Interviewer: The target is a helicase associated domain-containing protein from Streptomycetaceae: APLGAFERGVAALAQYKAREGSVTVPRGHVERLEDGSEVKLGVFLSNSKSRRAKLTADRLQALAGLGLEWAAQEGAA

The starting antibody Fv, numbered sequentially along each chain, is: VH: QVQLVQSGAEVKKPGSSVKVSCKASGGTLSSYTVSWVRQAPGQGLEWMGGIFSKYGVTNYAQKFQGRVTITADESTSTAYMELSSLRSEDTAVYYCARPLGPDLWLALGYWGRGTLVTVSS VL: DIQMTQSPSTLSASVGDRVTITCRASEGIKNRLAWYQQKPGKAPKLLIYKYDTLQSGVPSRFSGSRSGTEFTLTISSLQPDDFATYYCQQNKGFLATFGGGTKVEIK

Computed backbone of the complex, before any changes:
Amino acid sequence: APLGAFERGVAALAQYKAREGSVTVPRGHVERLEDGSEVKLGVFLSNSKSRRAKLTADRLQALAGLGLEWAAQEGAA
Amino acid sequence: QVQLVQSGAEVKKPGSSVKVSCKASGGTLSSYTVSWVRQAPGQGLEWMGGIFSKYGVTNYAQKFQGRVTITADESTSTAYMELSSLRSEDTAVYYCARPLGPDLWLALGYWGRGTLVTVSS
Amino acid sequence: DIQMTQSPSTLSASVGDRVTITCRASEGIKNRLAWYQQKPGKAPKLLIYKYDTLQSGVPSRFSGSRSGTEFTLTISSLQPDDFATYYCQQNKGFLATFGGGTKVEIK
Repeated sequence: APLGAFERGVAALAQYKAREGSVTVPRGHVERLEDGSEVKLGVFLSNSKSRRAKLTADRLQALAGLGLEWAAQEGAA
Repeated sequence: QVQLVQSGAEVKKPGSSVKVSCKASGGTLSSYTVSWVRQAPGQGLEWMGGIFSKYGVTNYAQKFQGRVTITADESTSTAYMELSSLRSEDTAVYYCARPLGPDLWLALGYWGRGTLVTVSS
Repeated sequence: DIQMTQSPSTLSASVGDRVTITCRASEGIKNRLAWYQQKPGKAPKLLIYKYDTLQSGVPSRFSGSRSGTEFTLTISSLQPDDFATYYCQQNKGFLATFGGGTKVEIK
């Protein structure tokens, strides 16, 4: 099945990390995936952080697994 | 309950590769991470890496980076660990494991029975 | 990778003894520490997660505690079933690290 928007955001972050060695992504950064599609990765990360309380546990784990410290925090809620 | 069923023991020559499988029954593989942990005879546990297949996320311990590849086939609920350029010190029991729940991350509650890989010249 | 220093490596004890096993993390790991028990020829068994929460079915004589980056597993009164090797494991993020293990042997 095709990836949903969140899954594409995670894929973009993984690609960025593999290339750049960091998950510190500029706010305006756009990442191009292998299928030619573009992900506004900086916006995706900013929105995900601001909406942390609405993320399911599996989505938080995926982001934490890539190294986002705010996603790894024991529930601030 | 979830069971993790691993492929059988293997005997390998130095310089070759091994690919060990881990099939999850009683649930989907993609809902949780799958970790690979090895234990050489008389030695401690070493986490090698893991995959969260729903998201295509993998991570590896630094020691194994470049030699290990962890993959999954969601259609068969099977994860794989491939270790290349085998040496005698890679002789070990290789376990797959997953957490009890999504909020427990790498607190590994379900384990396979292990797969002995013997590397001998 | 975060290093976990576990001590002692081997411990001799008698039934009824209070046993303590210590792990120190090389950096902060918050509450992301698990303890496992392993008997020869078997896969590890999860005992404690989130440093102090007992897994279902684990006897209450097992407990975990934390002081900063130092974590302790305590068995309040050692039973015959408790002779085994114990491992700590940090699990902050998607990268785990095990301690070197502590073999608890009958004195």

Designer: All structures and binding outcomes here are computed by a model, not measured.

Interviewer: Round one changes VH Val57 to Asp and Leu106 to Ile, and VL Lys92 to Gly and Phe94 to Ala. What do the originals touch?

Designer: VH Val57 rests on target Leu66 and VL Phe94 on target Gly65, while the other two graze the target. The variant is a far poorer predicted binder, with no reliable placement. A charge beside target Leu66 may be costly, but the changes cannot be separated.

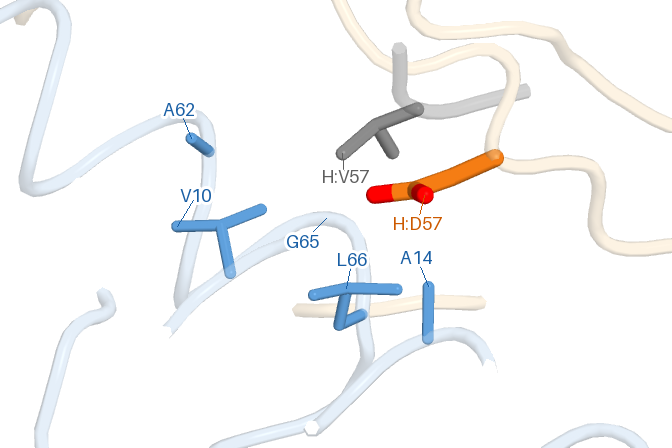
VH Val57 to Asp near target Ala62, Gly65 and Leu66, with the old side chain gray, the new orange and the target blue. In every panel, a dashed line is a polar contact in that particular model; the text counts only contacts that most of the models share.

Interviewer: What about VH Thr33 to Ile and Pro102 to Arg, with VL Gly93 to Leu and Phe94 to Asn?

Designer: VH Thr33 lies against target Gln61, VH Pro102 brushes that area, VL Gly93 makes no lasting contact, and VL Phe94 meets target Gly65. This set is expected to enhance affinity and becomes the template. VH Arg102 forms a backbone hydrogen bond with target Gln61, and VL Leu93 covers target Ala64, Gly67 and Glu69. Elsewhere, VH Asn59 and VL Arg32 gain polar contacts. The broader interface probably helps, though no single change can take credit.

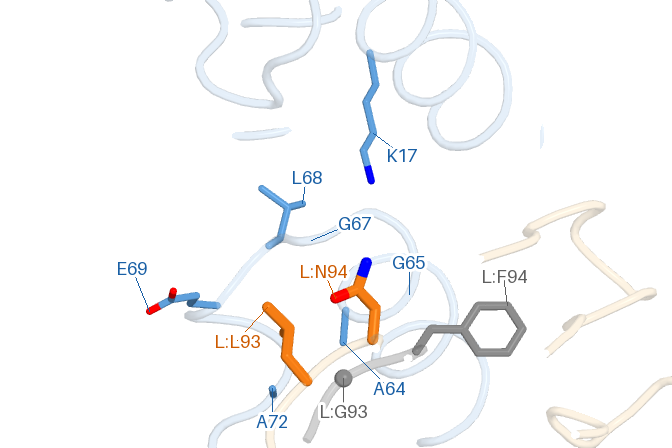
VL Gly93 to Leu and Phe94 to Asn near target Ala64, Gly65, Gly67 and Glu69.

Interviewer: Next, in CDR-H2: VH Phe52 to His, Lys54 to Phe, Val57 to Ile and Asn59 to Leu?

Designer: In that order, the originals cover target Asp58, Gln61 and Ala62, form a salt bridge with Asp58, touch Gly65 and Leu66, and hydrogen-bond to Gly65's backbone. Predicted affinity drops sharply, and the complex cannot be modelled with confidence. Removing both polar links may be responsible.

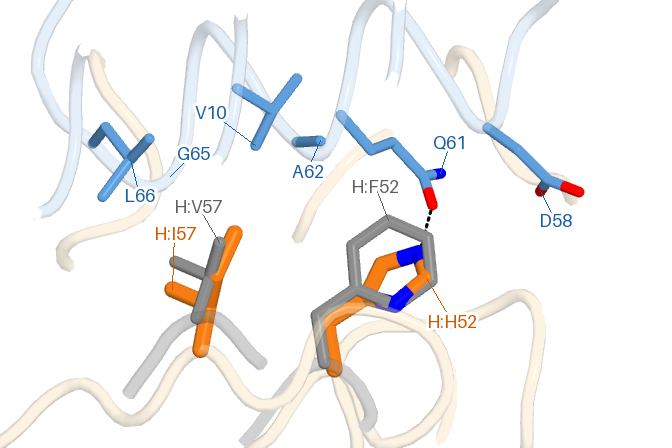
VH Val57 to Ile and Phe52 to His near target Asp58, Gln61, Ala62 and Leu66.

Interviewer: And VH Phe52 to Asn and Arg102 to Lys, plus VL Lys92 to Pro and Leu93 to Lys?

Designer: Both VH residues contact target Gln61, while both VL residues reach target Glu69, Lys92 only faintly. The result is inferior by the score. VH Asn52, VH Lys102 and VL Lys93 merely skim the target, and VL Pro92 has no stable contact. Looser packing likely outweighs a new backbone hydrogen bond between VH Ser31 and target Gln61.

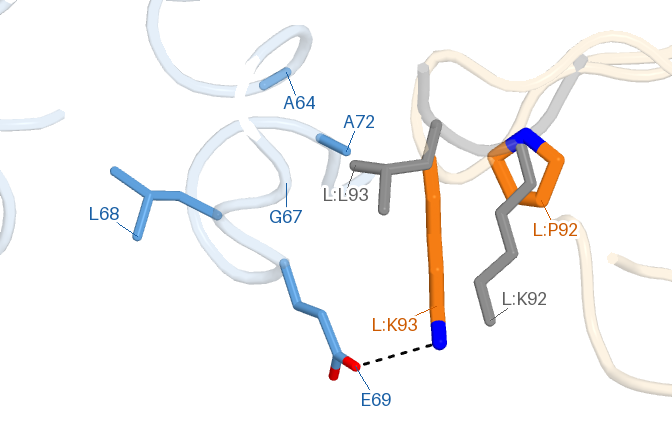
VL Leu93 to Lys and Lys92 to Pro near target Ala64, Glu69 and Ala72.

Interviewer: Round five has VH Asn59 to Met, with VL Lys50 to Asn, Leu93 to Ile and Asn94 to Asp.

Designer: VH Asn59 and VL Asn94 meet target Gly65, VL Lys50 pairs with target Glu74, and VL Leu93 lies over target Ala64, Gly67 and Glu69. A weaker binder is expected. VL Asp94 gains a salt bridge to target Lys17, but VL Asn50 loses the one to Glu74, and VH Met59 touches Gly65 without a hydrogen bond. The trade seems unfavorable.

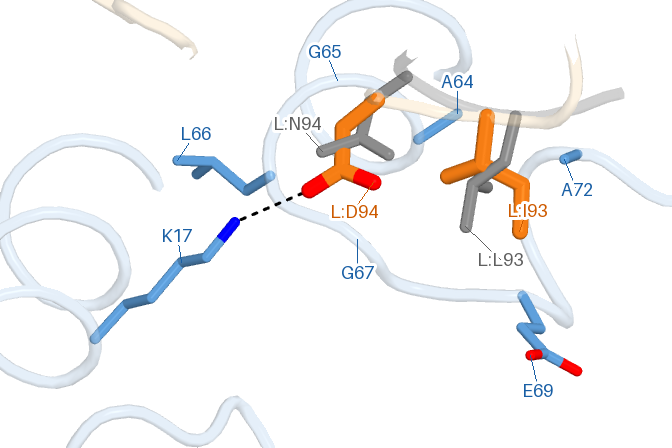
VL Leu93 to Ile and Asn94 to Asp near target Lys17, Gly65 and Glu69.

Interviewer: What does VH Asn59 to Ala do alone?

Designer: The asparagine hydrogen-bonds to the backbone of target Gly65. Replacing it is expected to reduce affinity. Alanine loses that contact, and farther off, VH Trp105 leaves target Ala72 and VL Arg32 loses its salt bridge to target Glu74. The amide probably helps position the binder, which neither alanine nor methionine can do the same way.

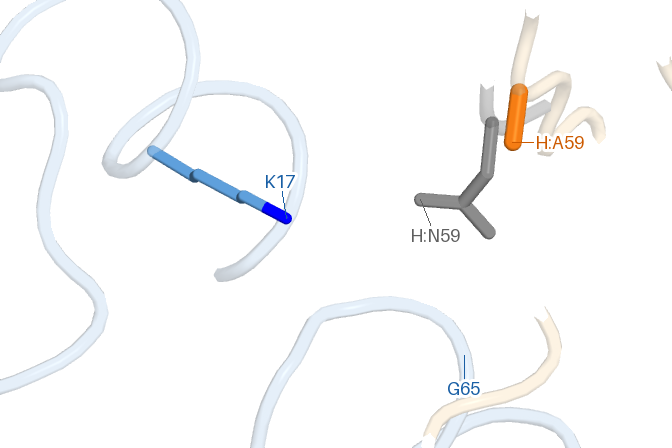
VH Asn59 to Ala near target Lys17 and Gly65.

Interviewer: Then VH Val34 to Ile, Phe52 to Leu and Trp105 to Arg, with VL Asn94 to Met?

Designer: VH Val34 is outside the interface, VH Phe52 covers target Asp58, Gln61 and Ala62, VH Trp105 spans target Gln61, Ala64 and Ala72, and VL Asn94 adjoins target Gly65. This is a poorer predicted binder. VH Leu52 and VL Met94 stay in contact, but VH Arg105 does not. Losing tryptophan's broad face against the alanines is a plausible cause.

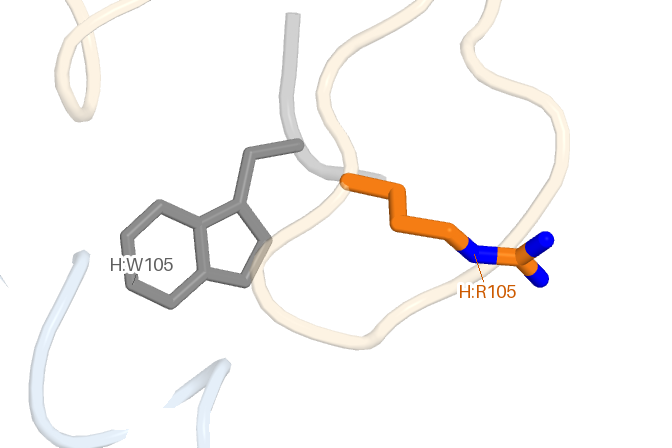
VH Trp105 to Arg, with the old binder overlaid on the new pose and no target residue near enough to draw.

Interviewer: How about VH Phe52 to Leu by itself?

Designer: The ring sits against target Asp58, Gln61 and Ala62. With leucine, the design is far superior by the score and becomes the template. Leucine keeps Gln61 and Ala62, while VH Ser31 reaches Asp58, VH Val57 reaches Ala62, and VL Asn94 hydrogen-bonds to Gln61's backbone. VL Leu93 gives up some contact. A smaller, still hydrophobic side chain may let the binder settle closer to this helix. The previous round's other changes apparently masked that benefit.

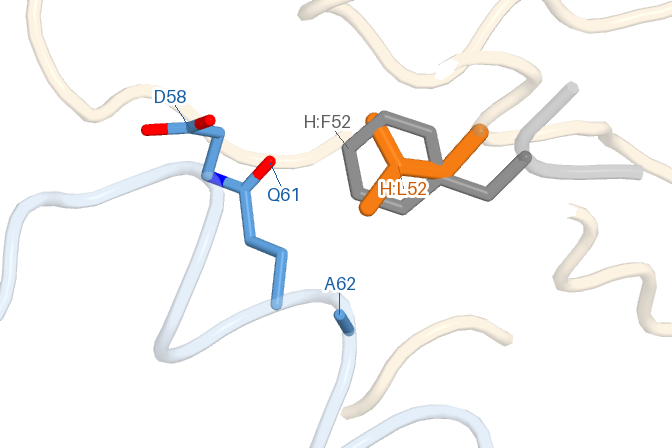
VH Phe52 to Leu near target Asp58, Gln61 and Ala62.

Interviewer: And VH Gly101 to Ser?

Designer: This CDR-H3 glycine has no consistent contact with the target. The score is essentially unchanged, so the template stays. Serine makes none either, and its small side chain seems tolerated.

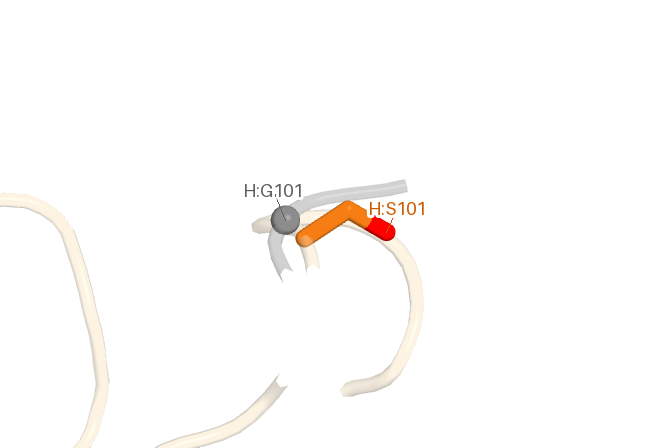
VH Gly101 to Ser, with no target residue near enough to draw.

Interviewer: What happens with VL Leu93 to Tyr?

Designer: In the current template, the leucine leans on target Ala72. Predicted affinity is about the same, and leucine is kept. Tyrosine touches both Ala72 and Glu69, so extra contact need not bring a gain.

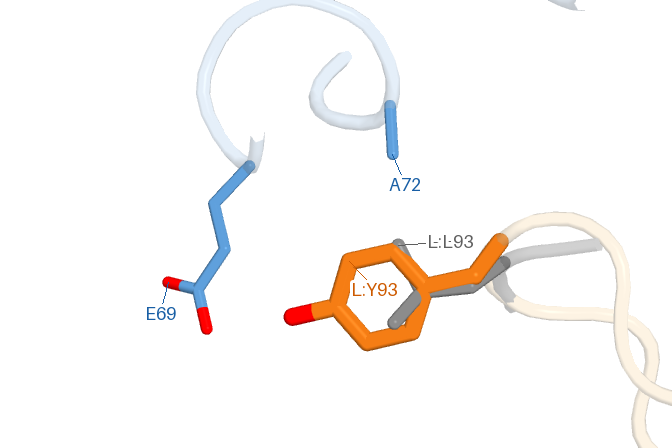
VL Leu93 to Tyr near target Glu69 and Ala72.

Interviewer: Round eleven changes VH Ser31 to Asn, Leu52 to Ile, Tyr55 to His and Val57 to Ala.

Designer: These cover the target's helical face from Asp58 to Leu66. VH Tyr55 also reaches target Phe6, Glu7 and Val10, and hydrogen-bonds to Asp58. The variant is expected to be a much weaker binder, and its position is uncertain. Shrinking VH residues 55 and 57 may strip away central packing, though neither is isolated here.

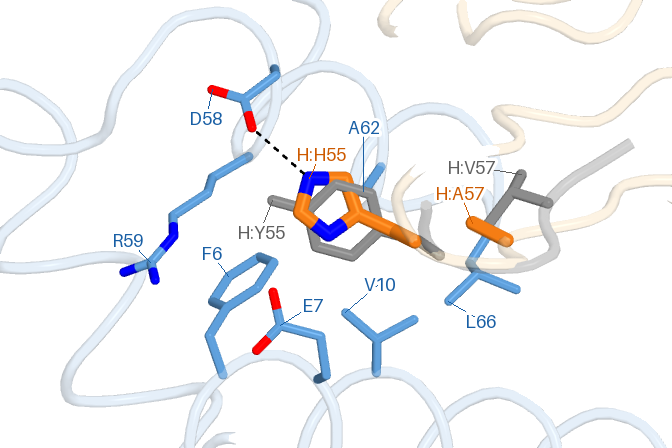
VH Tyr55 to His and Val57 to Ala near target Phe6, Val10, Asp58 and Leu66.

Interviewer: What about VH Thr58 to Ile?

Designer: The threonine lies between two contact residues without engaging the target itself. The variant is comparable by the score and is not adopted. Isoleucine also stays clear, which likely explains the tie.

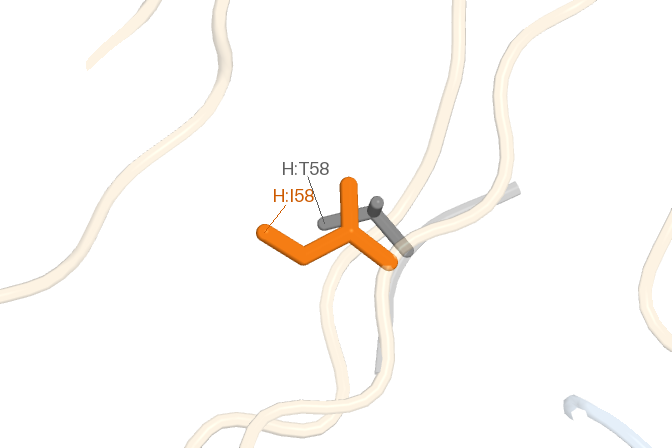
VH Thr58 to Ile, with no target residue near enough to draw.

Interviewer: And VL Lys92 to Arg?

Designer: The lysine has no persistent partner on the target now. Expected affinity hardly moves, so the template stands. Arginine only grazes target Glu69 and Ala72, apparently too lightly to matter.

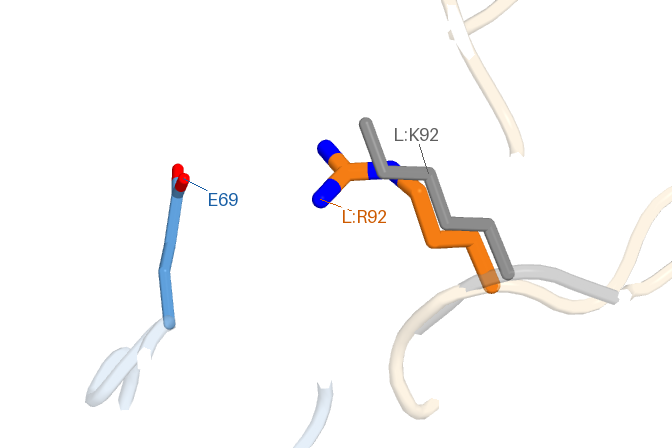
VL Lys92 to Arg near target Glu69.

Interviewer: What does VH Tyr55 to Ala do?

Designer: The tyrosine nestles among target Phe6, Glu7, Val10, Asp58, Arg59 and Ala62, hydrogen-bonding to Asp58. Alanine makes a far poorer predicted binder, without a dependable binding position. Since this is the only change, tyrosine looks like an anchor: a methyl group can supply neither its bulk nor its hydrogen bond.

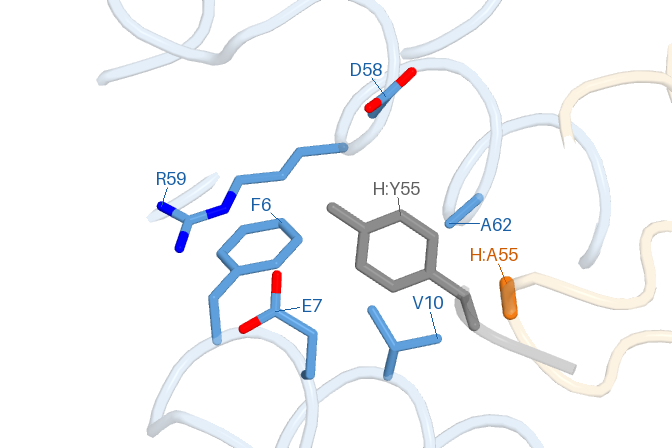
VH Tyr55 to Ala near target Phe6, Glu7, Val10, Asp58, Arg59 and Ala62.

Interviewer: Now VH Tyr55 to Trp and Asp103 to Leu, with VL Asn31 to Thr and Arg32 to Tyr?

Designer: VH Tyr55 fills that same site, and VH Asp103 brushes target Ala57 and Gln61. VL Asn31 touches target Glu74, and VL Arg32 hydrogen-bonds to target Ala72's backbone. The set is greatly inferior by the score. Tryptophan keeps most of the packing but loses Asp58, while VL Tyr32 bonds to Glu74's backbone instead of Ala72's. VH Ser31, Ile33 and Val57 also lose contacts. Aromatic bulk alone may not replace tyrosine's fit and hydroxyl, though the other changes could contribute.

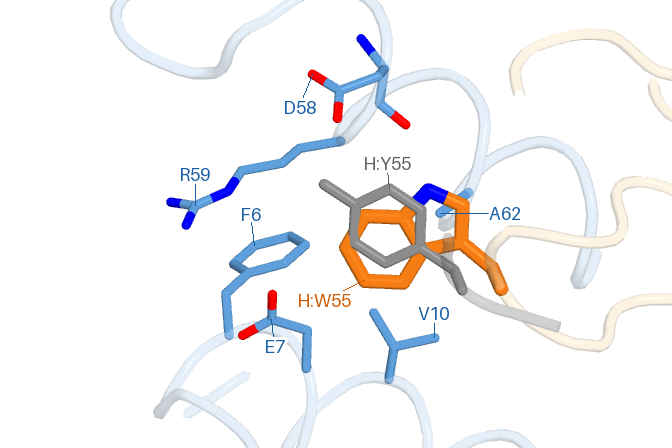
VH Tyr55 to Trp near target Phe6, Val10, Asp58 and Ala62.

Interviewer: And VH Asp103 to Glu, with VL Lys30 to Ser, Asn91 to Ser and Lys92 to Arg?

Designer: VH Asp103 skims target Ala57 and Gln61, VL Lys30 skims target Glu74, and the other two have no regular contact. This combination is a better predicted binder and becomes the template. VL Ser30 hydrogen-bonds to Glu74, and VL Arg92 forms a salt bridge with target Glu69. VH Glu103 only brushes Ala57, and VL Ser91 stays clear. The new polar links probably help, but Arg92 alone was neutral, so any benefit from it seems to need the accompanying changes.

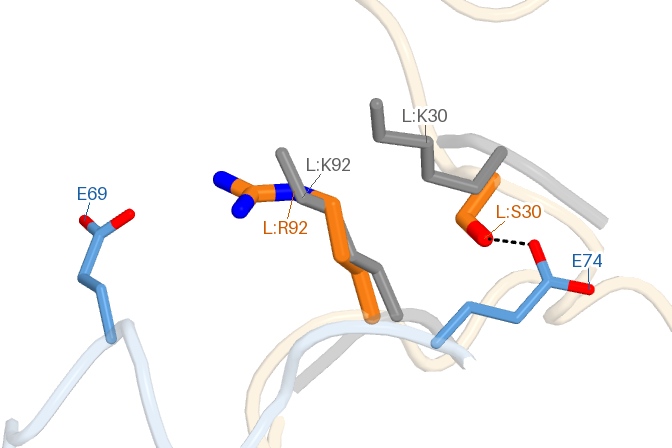
VL Lys30 to Ser and Lys92 to Arg near target Glu69 and Glu74.

Interviewer: Which design comes out best?

Designer: That last one, which carries the changes from rounds two, eight and sixteen. It has a confidently modelled interface and is expected to be a much stronger binder than the start: VH: QVQLVQSGAEVKKPGSSVKVSCKASGGTLSSYIVSWVRQAPGQGLEWMGGILSKYGVTNYAQKFQGRVTITADESTSTAYMELSSLRSEDTAVYYCARPLGRELWLALGYWGRGTLVTVSS VL: DIQMTQSPSTLSASVGDRVTITCRASEGISNRLAWYQQKPGKAPKLLIYKYDTLQSGVPSRFSGSRSGTEFTLTISSLQPDDFATYYCQQSRLNLATFGGGTKVEIK

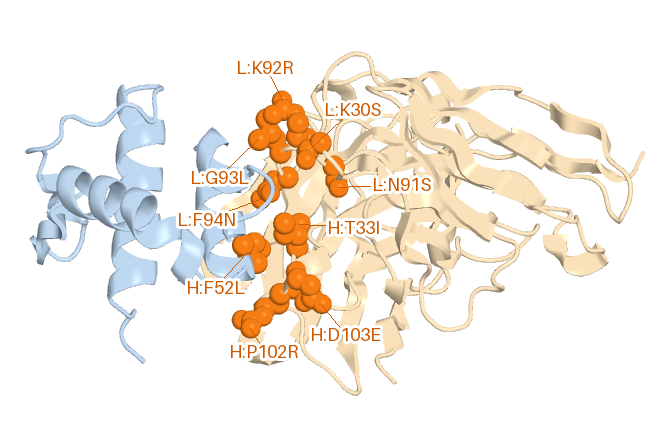
The final complex, with the target pale blue, the binder pale orange and side chains that differ from the start as orange spheres.

Interviewer: So what does this target want from a binder?

Designer: On its helical face, the predictions favor tyrosine at VH 55, reaching target Phe6, Val10 and Asp58, and leucine over phenylalanine at VH 52, against target Gln61 and Ala62. They also favor VH Asn59's amide for the backbone of target Gly65. Those have support from single changes.

With less certainty, they favor hydrophobic VH Val57 and Trp105 for packing, and positive or hydrogen-bonding partners for the target's acids: VH Lys54 and Arg102 at Asp58, VL Arg92 at Glu69, and VL Ser30 and Asn31 at Glu74. VL 93 accepts leucine or tyrosine. They argue against replacing VH Tyr55, giving up backbone hydrogen bonds, or putting charges where hydrophobic side chains pack.